# An antibody Fv against the ATP-cone domain of NrdR

A leucine on one of the target's helices sits in the middle of this site, with aromatic and aliphatic side chains from the antibody gathered around it. The target is the ATP-cone domain of the transcriptional repressor NrdR from Corynebacterium jeikeium, and the binder is an Fv of 228 residues. Every structure and every verdict here comes from computation, and none has been measured.

Target sequence: LLVVKRNGVTEEFSREKVIKGVRRACQGRDVSDDALKRLAHEVEQAVRVAHGSQVPANQIGLAILDPLRTLDEVAYLRFASVYKSFNCAED

Starting Fv: VH: QVQLVQSGAEVKKPGASVKVSCKAFGYTRTVQLIHWVRQAPGQGLEWVGWILASLASTRYAQKFQGRVTMTRDTSISTAYMELSRLRSDDTAVYYCARGRPGESFLILHYWGQGTMVTVSS VL: DIQMTQSPSSVSASVGDRVTIACQASQSIGNNLNWYQQRPGKAPQLLIYKASSLESGVPSRFSGSGSGTDFTLTINSLQPEDFATYYCQQSYSAVLTFGGGTKLEIK

Modelled complex:
């Protein structure tokens, strides 16, 4: 599964980047590392179903929203403020 | 400085619907979460729900599920709350409220002036 | 939903008195407890956020304490403008809930 960035550069999909981004939104929340790993797996599966083997980077932040809302709605609200820049702000 | 200005008082009959507006002034560009809170005469504060303006996602208190719809028009910085199948115990002042930009979305720092909705036969 | 129990429901006091108002959550909410003052005919105003942080412009005679499930609002040396209704509200959950309120009346 390849992620296509705005500049045309591709990289492999990283569950660890998803986990890191979501963990920040979960600060102070009762969310386990196992729950974060399951969420990252769900996101990867949803992206593969929707986009196949390549996905535009801006779709990953979008794909996090629904699983995250189910997991912890306060974390969802925090993440919603930054989701559009999730992969673009990796500099 | 954030200011929330609501639409004027409404008088409705049972079975009707009411739509209250809340216009925001002085906002900086951040994620907007607008809450609605009502207060029946002589009673306490009751949370109705919120709308996240950027995504149009909503959460409603259980007792209002199926009767309330929250919407927004981001082009005019306005949120709306519509309550249907009105009954006399829906008579209340309806407030919109929000948090400070960059702070918790769930602390209600700014409040509208309130909109009185009266439901009578 | 997180239930917020406020006590007492009303209190009579004189100018200059010290008053305490209690708020209890049905589960631990950390410090995610806020206090509002509502004067008759007016919208509520935030007094204290995160259990003990005083909102800008609020007089120092107001203070908040507590964490977990048990919280207190204290008003030292009551002034005439303090006769109002006070509400607690938890911000731990995205489903907000308020206490039933405490009406502070002139004795």
């Amino acid at each position: 599964l390849l992620v296509v960035k705005r500049n045309g550069v591709t990289e492999e999909f990283s569950r660890e980047k998803v986990i890191k981004g979501v963990r920040r939104a979960c600060q102070g929340r009762d969310v386990s590392d196992d729950a974060l790993k399951r969420l990252a797996h769900e996101v990867e599966q949803a992206v593969r179903v929707a986009h196949g083997s390549q996905v535009p980077a801006n779709q990953i932040g979008l794909a996090i929203l629904d699983p995250l809302r189910t997991l912890d709605e306060v974390a969802y609200l925090r993440f919603a403020s930054v989701y559009k820049s999730f992969n673009c702000a990796e500099d | 400085q954030v200011q929330l200005v609501q639409s004027g008082a409404e008088v409705k009959k049972p079975g009707a619907s009411v739509k209250v507006s809340c216009k925001a002034f002085g906002y900086t560009r951040t994620v907007q979460l607008i809450h609605w809170v009502r207060q029946a005469p002589g009673q306490g504060l009751e949370w109705v729900g919120w709308i996240l303006a950027s995504l149009a996602s909503t959460r409603y208190a259980q007792k209002f599920q199926g009767r309330v719809t929250m919407t927004r028009d981001t082009s005019i910085s306005t949120a709306y709350m519509e309550l249907s199948r009105l009954r006399s115990d829906d008579t209340a002042v309806y407030y919109c409220a929000r948090g400070r930009p960059g702070e918790s979305f769930l602390i209600l720092h700014y409040w509208g002036q309130g909109t009185m909705v009266t439901v009578s036969s | 939903d997180i239930q917020m129990t406020q006590s007492p429901s009303s209190v009579s006091a004189s100018v200059g008195d010290r008053v305490t108002i209690a708020c209890q959550a049905s589960q631990s909410i950390g410090n995610n407890l806020n206090w509002y003052q509502q004067r008759p005919g007016k919208a509520p105003q935030l007094l204290i956020y995160k259990a003990s942080s005083l909102e800008s412009g609020v007089p120092s005679r107001f203070s908040g304490s507590g964490s977990g499930t048990d919280f207190t609002l204290t008003i030292n040396s009551l002034q005439p403008e303090d006769f109002a209704t006070y509400y607690c509200q938890q911000s731990y959950s995205a489903v907000l809930t308020f206490g039933g309120g405490t009406k502070l009346e002139i004795k």

Numbering runs sequentially along each chain, without an antibody numbering scheme. Binder residues carry a VH or VL label, and unlabelled residues belong to the target.

The central leucine is Leu77, covered at the start by VH Leu33, VH Trp50 and VH Phe105. Nearby, Glu73 forms a salt bridge with VH Arg59 and lies against VH Trp50 and VL Ala94. On one flank VH Leu55 meets Leu65 and Tyr83, while on the other VL Tyr92 meets Arg29, in the loop from Gly28 to Asp30. Each round alters the best design so far, the parent sequence, and is judged against it.

## CDR-L3 and the residues around Glu73

Round 1 makes a single swap in CDR-L3, VL Y92R, and the result is expected to be a far weaker binder. The tyrosine rests against Arg29 and hydrogen bonds to it through the backbone. With arginine there, the Fv has no reliable placement on the target. Trading an aromatic ring for a positive charge beside Arg29 may be costly in this background, though there are no dependable new contacts to confirm that.

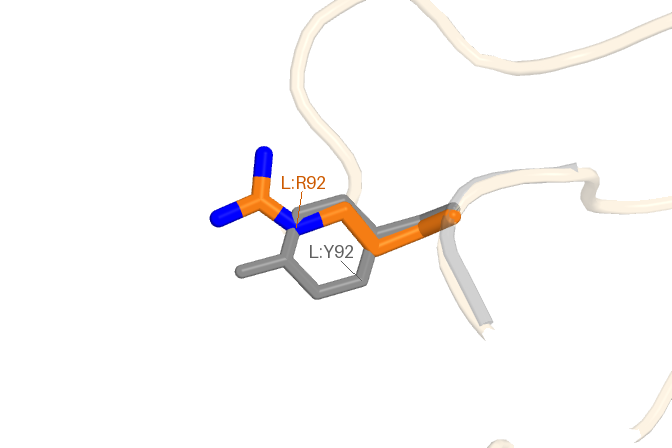
VL Y92R, with the old binder laid onto the new pose, the old side chain gray and the new one orange; target residues, blue in the close-ups, are too distant to be drawn here. Throughout, dashed lines are the polar contacts of just the one model drawn; the discussion ignores those that don't recur across predictions.

Round 2 combines VH V31Y, W50I and R59K with VL Y92E. A much weaker binder is expected. The swaps alter the groups facing Ser81, Leu77, Glu73 and Arg29 all at once, and no convincing complex forms in the model. Losing the broad indole of VH Trp50 is a plausible cost, but it cannot be separated from the rest.

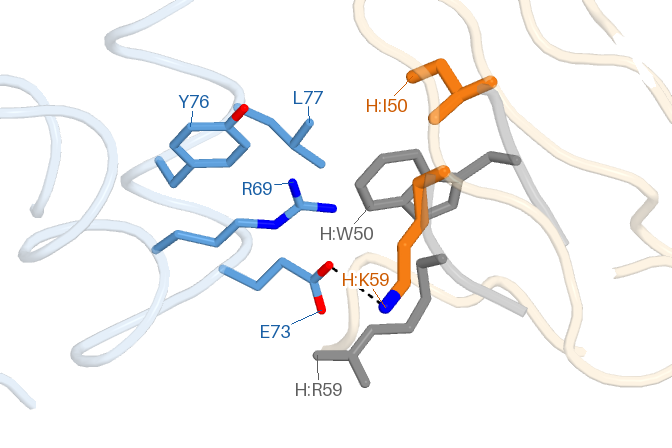
VH R59K and W50I, shown with Arg69, Glu73, Tyr76 and Leu77.

In round 3, VH R59K and F105V join VL S93L and A94N, and this too is expected to bind far more weakly. Valine has much less reach than the phenylalanine that covers Leu77 and Ser81, and asparagine puts a larger, polar group where VL Ala94 fits against Glu73. Either could matter, but the new pose is too uncertain to tell.

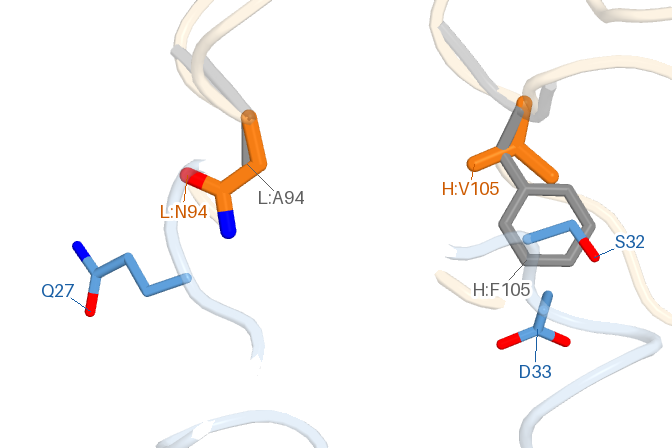
VH F105V and VL A94N, with the old binder laid onto the new pose and Gln27, Ser32 and Asp33 drawn.

Round 4 stays within CDR-L3, with VL S93W and A94S, and gives what is expected to be a far weaker binder. In the parent sequence VL Ser93 only grazes Val74, while the methyl of VL Ala94 sits against Glu73. The variant finds no settled position, perhaps because this corner has little room for tryptophan or little use for an added hydroxyl.

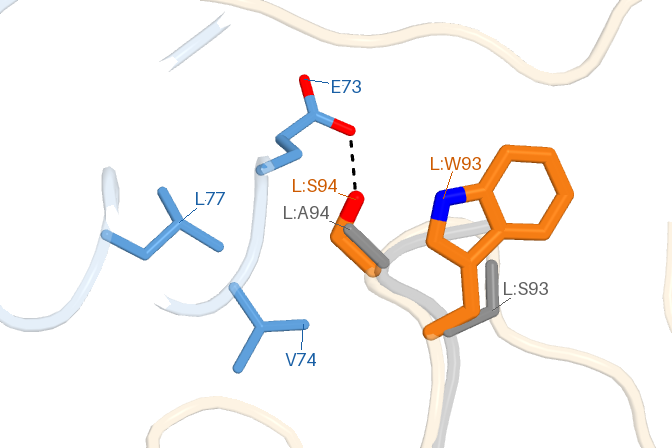
VL A94S and S93W beside Glu73, Val74 and Leu77.

## The VH loops on the helical face

Round 5 brings VH V31L, W50M, L55W and R59K, which together are expected to make a weaker binder. VH Trp55 keeps the leucine's partners, Leu65 and Tyr83, extends to Leu62, Ala80 and Lys84, and hydrogen bonds to the Ala80 backbone. Neighbouring CDR-H2 residues gain packing too, and VH Lys59 preserves the salt bridge to Glu73. However, VH Met50 holds Leu77 without covering Glu73, and VH Leu31 lets go of Ser81. The extra surface on the flank apparently fails to pay for the other changes.

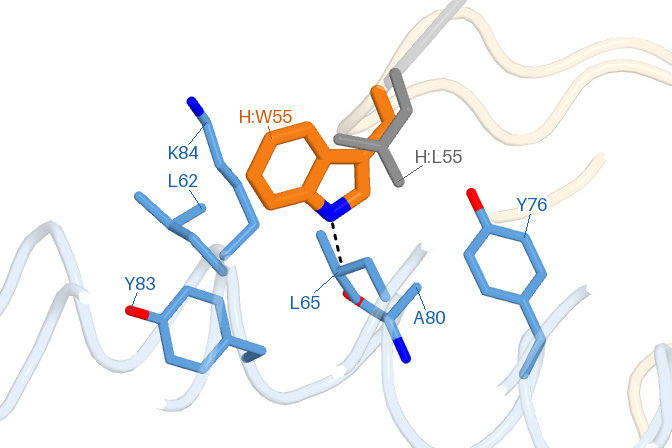
VH L55W among Leu62, Leu65, Tyr76, Ala80, Tyr83 and Lys84.

Round 6 tries VH V31N, F105L and H109L with VL G30K. The expectation is a far weaker binder. Of the replaced residues, only VH Val31 and VH Phe105 touch the target steadily, and both lie on Ser81. Disturbing that patch is one possible cause, although the variant offers no trustworthy pose to inspect. The starting Fv remains the parent sequence.

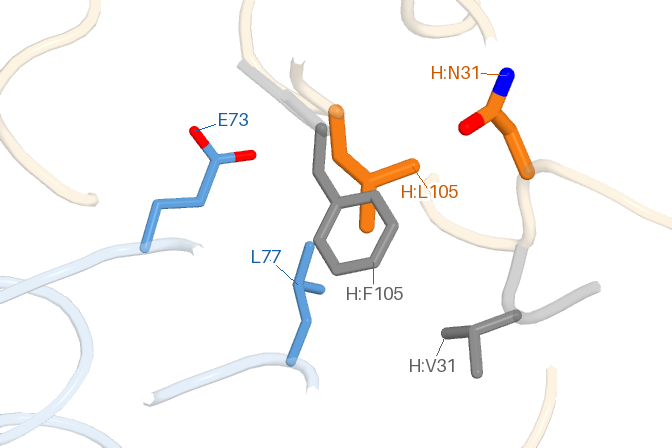
VH F105L and V31N, with the old binder laid onto the new pose and Glu73 and Leu77 drawn.

## The Gly28 to Asp30 loop and the neighbouring helices

Round 7 makes one swap in CDR-L1, VL G30R, and this design is expected to be a stronger binder. The glycine has no lasting contact, whereas the arginine forms a salt bridge with Asp30 and a hydrogen bond to the Gly28 backbone. A long side chain ending in a charged hydrogen-bond donor suits a loop that offers both a carboxylate and a carbonyl. Elsewhere, VL Tyr92 gains a hydrogen bond to Asp30, VH Leu52 settles on Tyr76 and VH Leu106 on Val74, suggesting that holding the loop helps seat the whole Fv. This becomes the parent sequence.

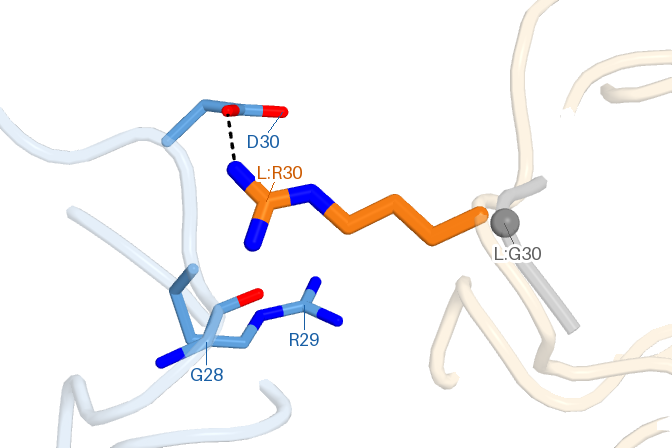
VL G30R beside Gly28, Arg29 and Asp30.

With VH L33V and R59Q, round 8 is expected to yield a much weaker binder. Valine shortens a side chain that reaches Leu77, and glutamine removes the charge paired with Glu73. Glutamine should also relieve the repulsion between VH Arg59 and the target's Arg69, but any such benefit is not enough to keep a well-defined complex.

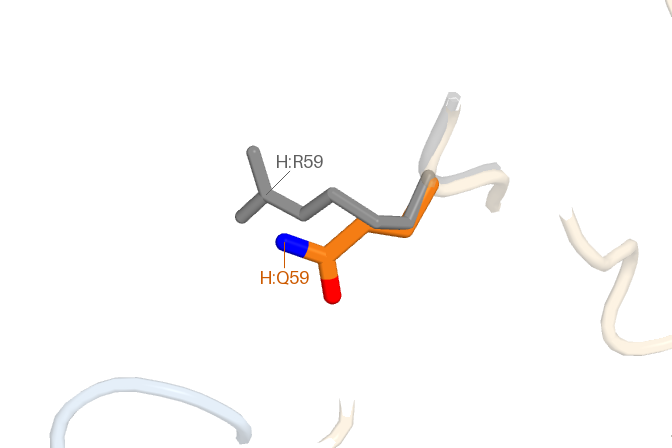
VH R59Q, with the old binder laid onto the new pose and no target residue near enough to draw.

Round 9 pairs VL R30S with VL Y92R, and a weaker binder is expected. In effect the arginine moves from CDR-L1 to CDR-L3. VL Ser30 loses hold of the loop, and VL Arg92 takes over the bonds to Gly28 and Asp30. The backbone hydrogen bond to Arg29 survives, but a like charge replaces the tyrosine's packing there, and VH Leu52 leaves Tyr76. An arginine at VL 92 seems an incomplete substitute for one at VL 30.

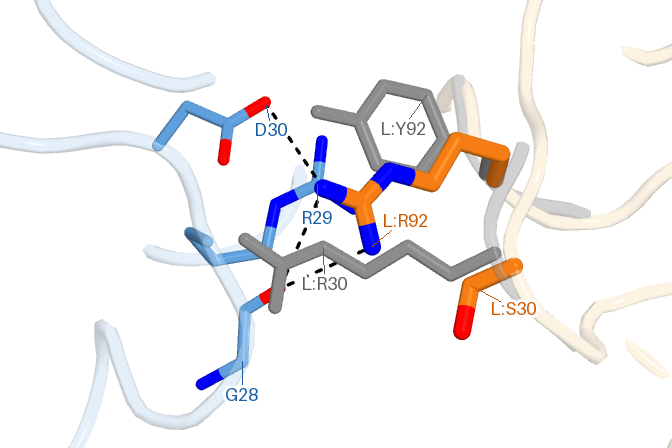
VL Y92R and R30S, shown with Gly28, Arg29 and Asp30.

Round 10 introduces VH L55Q and VL R30N, for a design expected to bind far more weakly. Both flanks change: a polar amide replaces the leucine on Leu65 and Tyr83, and a short, neutral one replaces the arginine on Asp30. Neither is a natural match for those partners, and the Fv can no longer be placed with confidence.

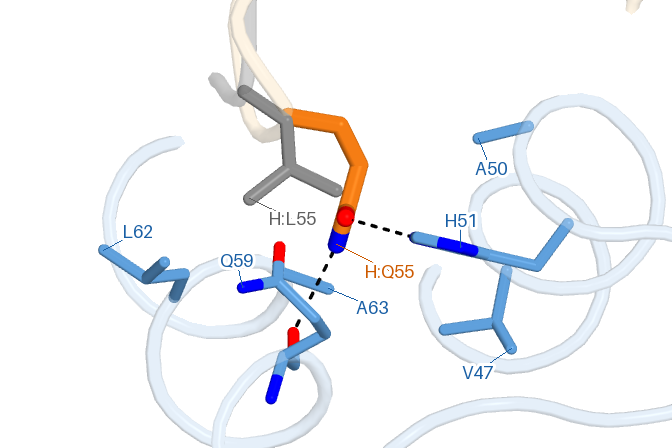
VH L55Q, with the old binder laid onto the new pose and Val47, Ala50, His51, Gln59, Leu62 and Ala63 drawn.

Round 11 takes VH V31N and F105L along with VL R30K and N31S. This is also expected to be a far weaker binder, and its docking is unresolved. Lysine keeps the charge at VL 30 but may be less able than arginine to span Gly28 and Asp30. The two VH swaps also occur in round 6, however, so lysine cannot be singled out.

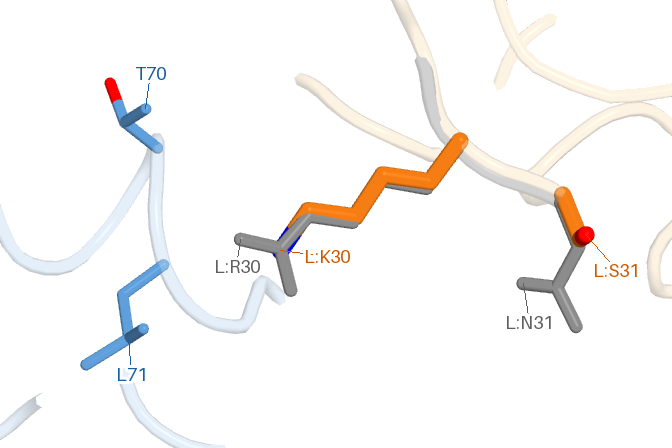
VL R30K and N31S, with the old binder laid onto the new pose and Thr70 and Leu71 drawn.

VH R59H and VL Y92N make up round 12, where the expected result is again a much weaker binder. Histidine is short and mostly neutral, a poor stand-in for the arginine paired with Glu73, and asparagine lacks the ring that lies on Arg29. With no reliable pose, both explanations remain inferences.

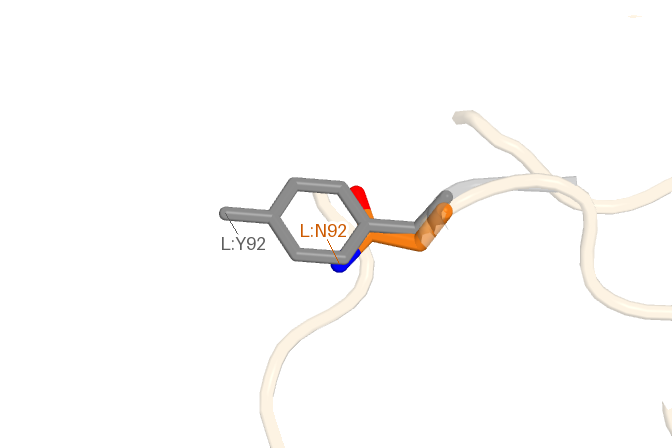
VL Y92N, with the old binder laid onto the new pose and no target residue within drawing range.

## CDR-H3 and CDR-L3

Round 13 makes two conservative swaps in CDR-H3, VH G102A and E103D, and the design is expected to be a stronger binder. Neither position touches the target steadily before or after, so the contacts do not explain the gain. Alanine might restrict the loop's flexibility, but that is conjecture. Both swaps enter the parent sequence.

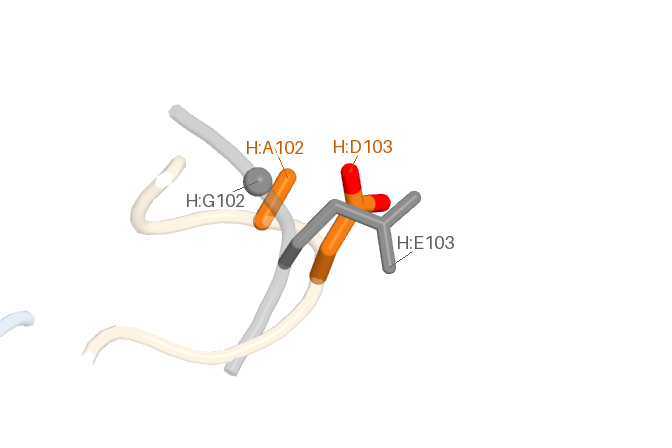
VH G102A and E103D, with no target residue close enough to be drawn.

Round 14 combines VH P101N with VL Y92R and is expected to bind about as well as the parent sequence, which is kept. VH 101 makes no steady contact in either form. VL Arg92 gives up packing on Arg29 and brings a like charge close to it, but gains a salt bridge to Asp30 and a hydrogen bond to the Gly28 backbone. The trade looks roughly even. The contrast with rounds 1 and 9 may reflect the presence of VL Arg30, though CDR-H3 differs as well.

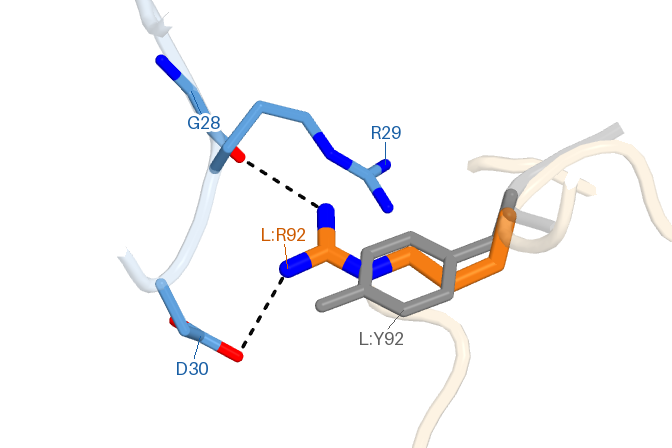
VL Y92R next to Gly28, Arg29 and Asp30.

In round 15, VH T30S, F105L and H109I accompany VL Y92R. A slightly stronger binder is expected. VL Arg92 engages the loop as in round 14, and VH Leu105 lies on Leu77 and Arg78, just as the phenylalanine does by this stage. VH 30 and VH 109 still lack steady contacts, while VH Ser57 gains a hydrogen bond to Arg69. No single swap can claim the small gain, though leucine at VH 105 is evidently tolerated here. All four are carried forward.

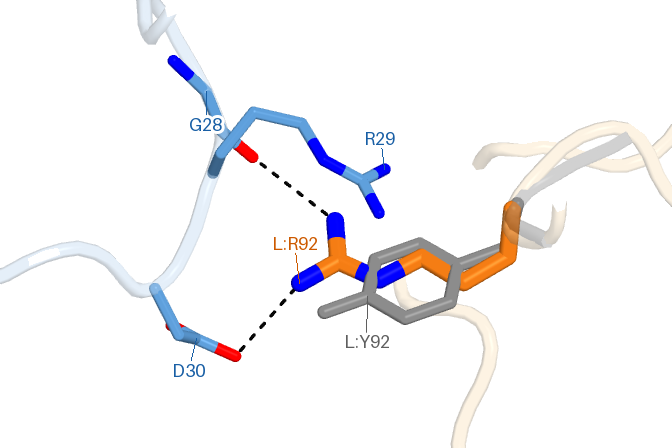
VL Y92R with the loop residues Gly28, Arg29 and Asp30.

## CDR-H2 and the rim of the site

Round 16 tests VH L55W, R59Y and A102D with VL S93M, and the variant is expected to be a weaker binder. The tryptophan again spreads onto Leu62 and Ala80, while VH Asp102 and VL Met93 merely brush the target. VH Tyr59 rests against Glu73 but cannot form the salt bridge. VH Leu52 picks up Tyr76, and VH Ser57 loses its bond to Arg69. The lost polar interactions may outweigh the added packing, or the tryptophan may carry a cost of its own.

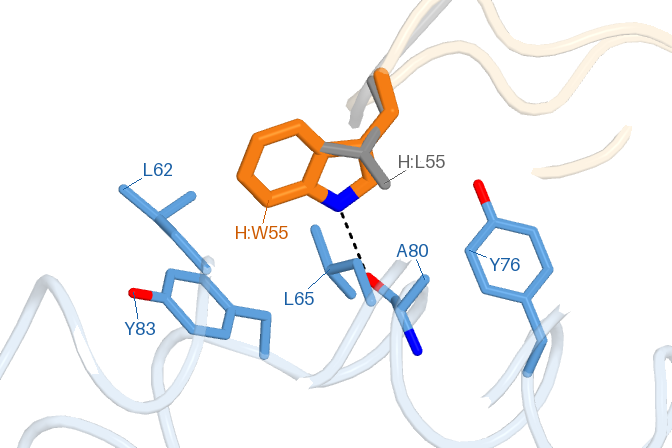
VH L55W among Leu62, Leu65, Tyr76, Ala80 and Tyr83.

Round 17 makes the swaps VH Q32K, R100N, P101N and I109V, leaving expected binding essentially unchanged. None of the old residues holds the target, and among the new ones only VH Lys32 skims Ser81. Some packing appears elsewhere, on Ser81 and Lys84, without evident benefit. These positions seem permissive, and the parent sequence stays as it is.

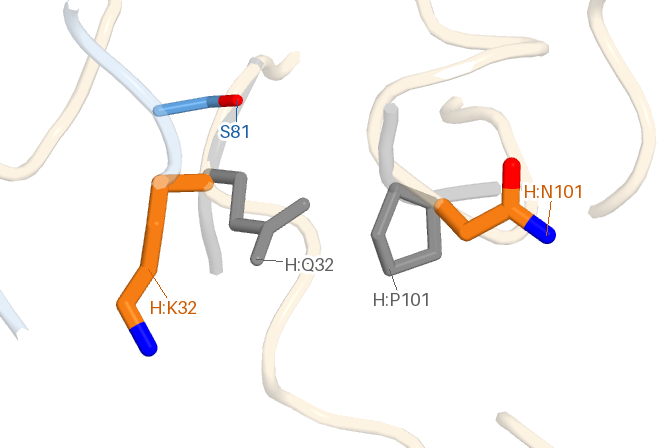
VH Q32K and P101N, shown with Ser81.

Round 18 puts VH W50V, S57D and L105Y together with VL R92M. The design is expected to be a far weaker binder. VH Val50 loses both Glu73 and Leu77, and VH Tyr105 keeps only Arg78, so the central leucine loses much of its cover. At the loop, VL Met92 retains just the backbone bond to Arg29, and the salt bridge from VL Arg30 disappears too. VH Leu55 slips off Leu65, and VH Thr58 loses its backbone bond to Arg69. A new salt bridge from VH Asp57 to Arg69 and fresh packing around Ala80 and Ser81 apparently cannot compensate.

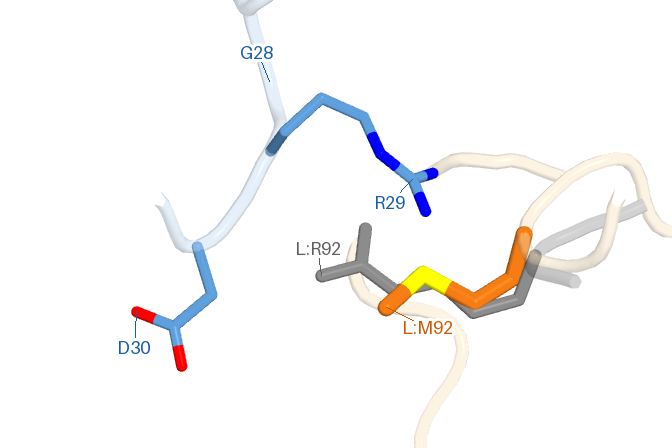
VL R92M beside Gly28, Arg29 and Asp30.

Round 19 combines VH R59V, D103Y and L106M with VL R92L, and a much weaker binder is expected. Hydrophobic residues replace the arginines that pair with Glu73 and Asp30, while the side chains on Val74 and near Arg78 also change. The missing charges are the likeliest cause, but no dependable complex emerges to show it.

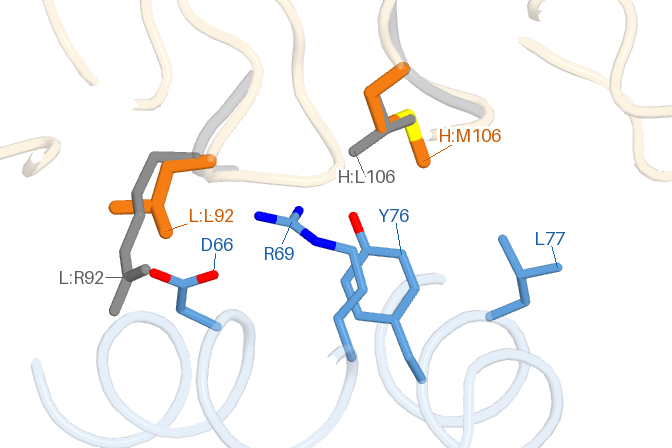
VL R92L and VH L106M, with the old binder laid onto the new pose and Asp66, Arg69, Tyr76 and Leu77 drawn.

## The whole interface

The best design is the one from round 15, expected to be a far stronger binder than the start. It carries VH T30S, G102A, E103D, F105L and H109I with VL G30R and Y92R, and its interface is predicted with confidence.

Final Fv: VH: QVQLVQSGAEVKKPGASVKVSCKAFGYTRSVQLIHWVRQAPGQGLEWVGWILASLASTRYAQKFQGRVTMTRDTSISTAYMELSRLRSDDTAVYYCARGRPADSLLILIYWGQGTMVTVSS VL: DIQMTQSPSSVSASVGDRVTIACQASQSIRNNLNWYQQRPGKAPQLLIYKASSLESGVPSRFSGSGSGTDFTLTINSLQPEDFATYYCQQSRSAVLTFGGGTKLEIK

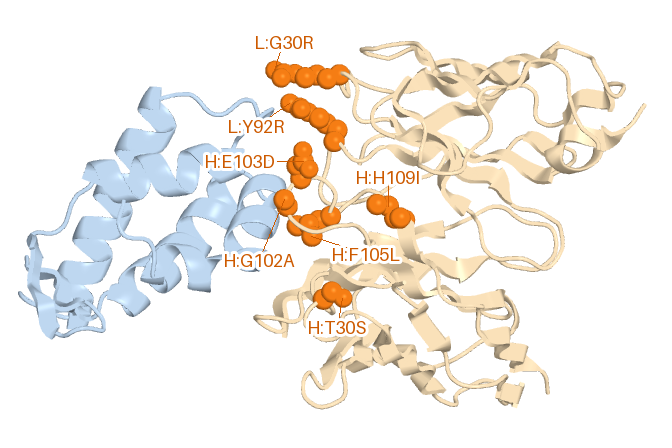
The final complex, with the target pale blue, the binder pale orange and the side chains that differ from the start shown as orange spheres.

The predictions favor a hydrophobic cover over the helical face: VH Leu33, Trp50 and Leu105 around the target's Leu77, VH Leu106 on Val74, and VH Leu55 on Leu65 and Tyr83. Phenylalanine also serves at VH 105. Small residues fill in around them, with VL Ala94 against Glu73, VH Ser57 hydrogen bonding to Arg69 and Tyr76, and the VH Thr58 backbone holding Arg69.

They also favor long, positive side chains facing the acidic residues. VL Arg30 opposite Asp30 has the clearest support, since it was introduced alone. VL Arg92 fits alongside it but fares poorly in designs that lack it. VH Arg59 pairs with Glu73, and every variant replacing it is expected to be weaker, although each carries other swaps. In CDR-H3, the pair VH Ala102 and VH Asp103 is preferred for reasons the contacts leave open.

The changes to avoid, on these predictions, are those that uncover Leu77, remove the positive partners of Asp30 or Glu73, or add bulk at VL 93 and VL 94. Extra packing at the rim does not rescue any variant that gives up those central contacts.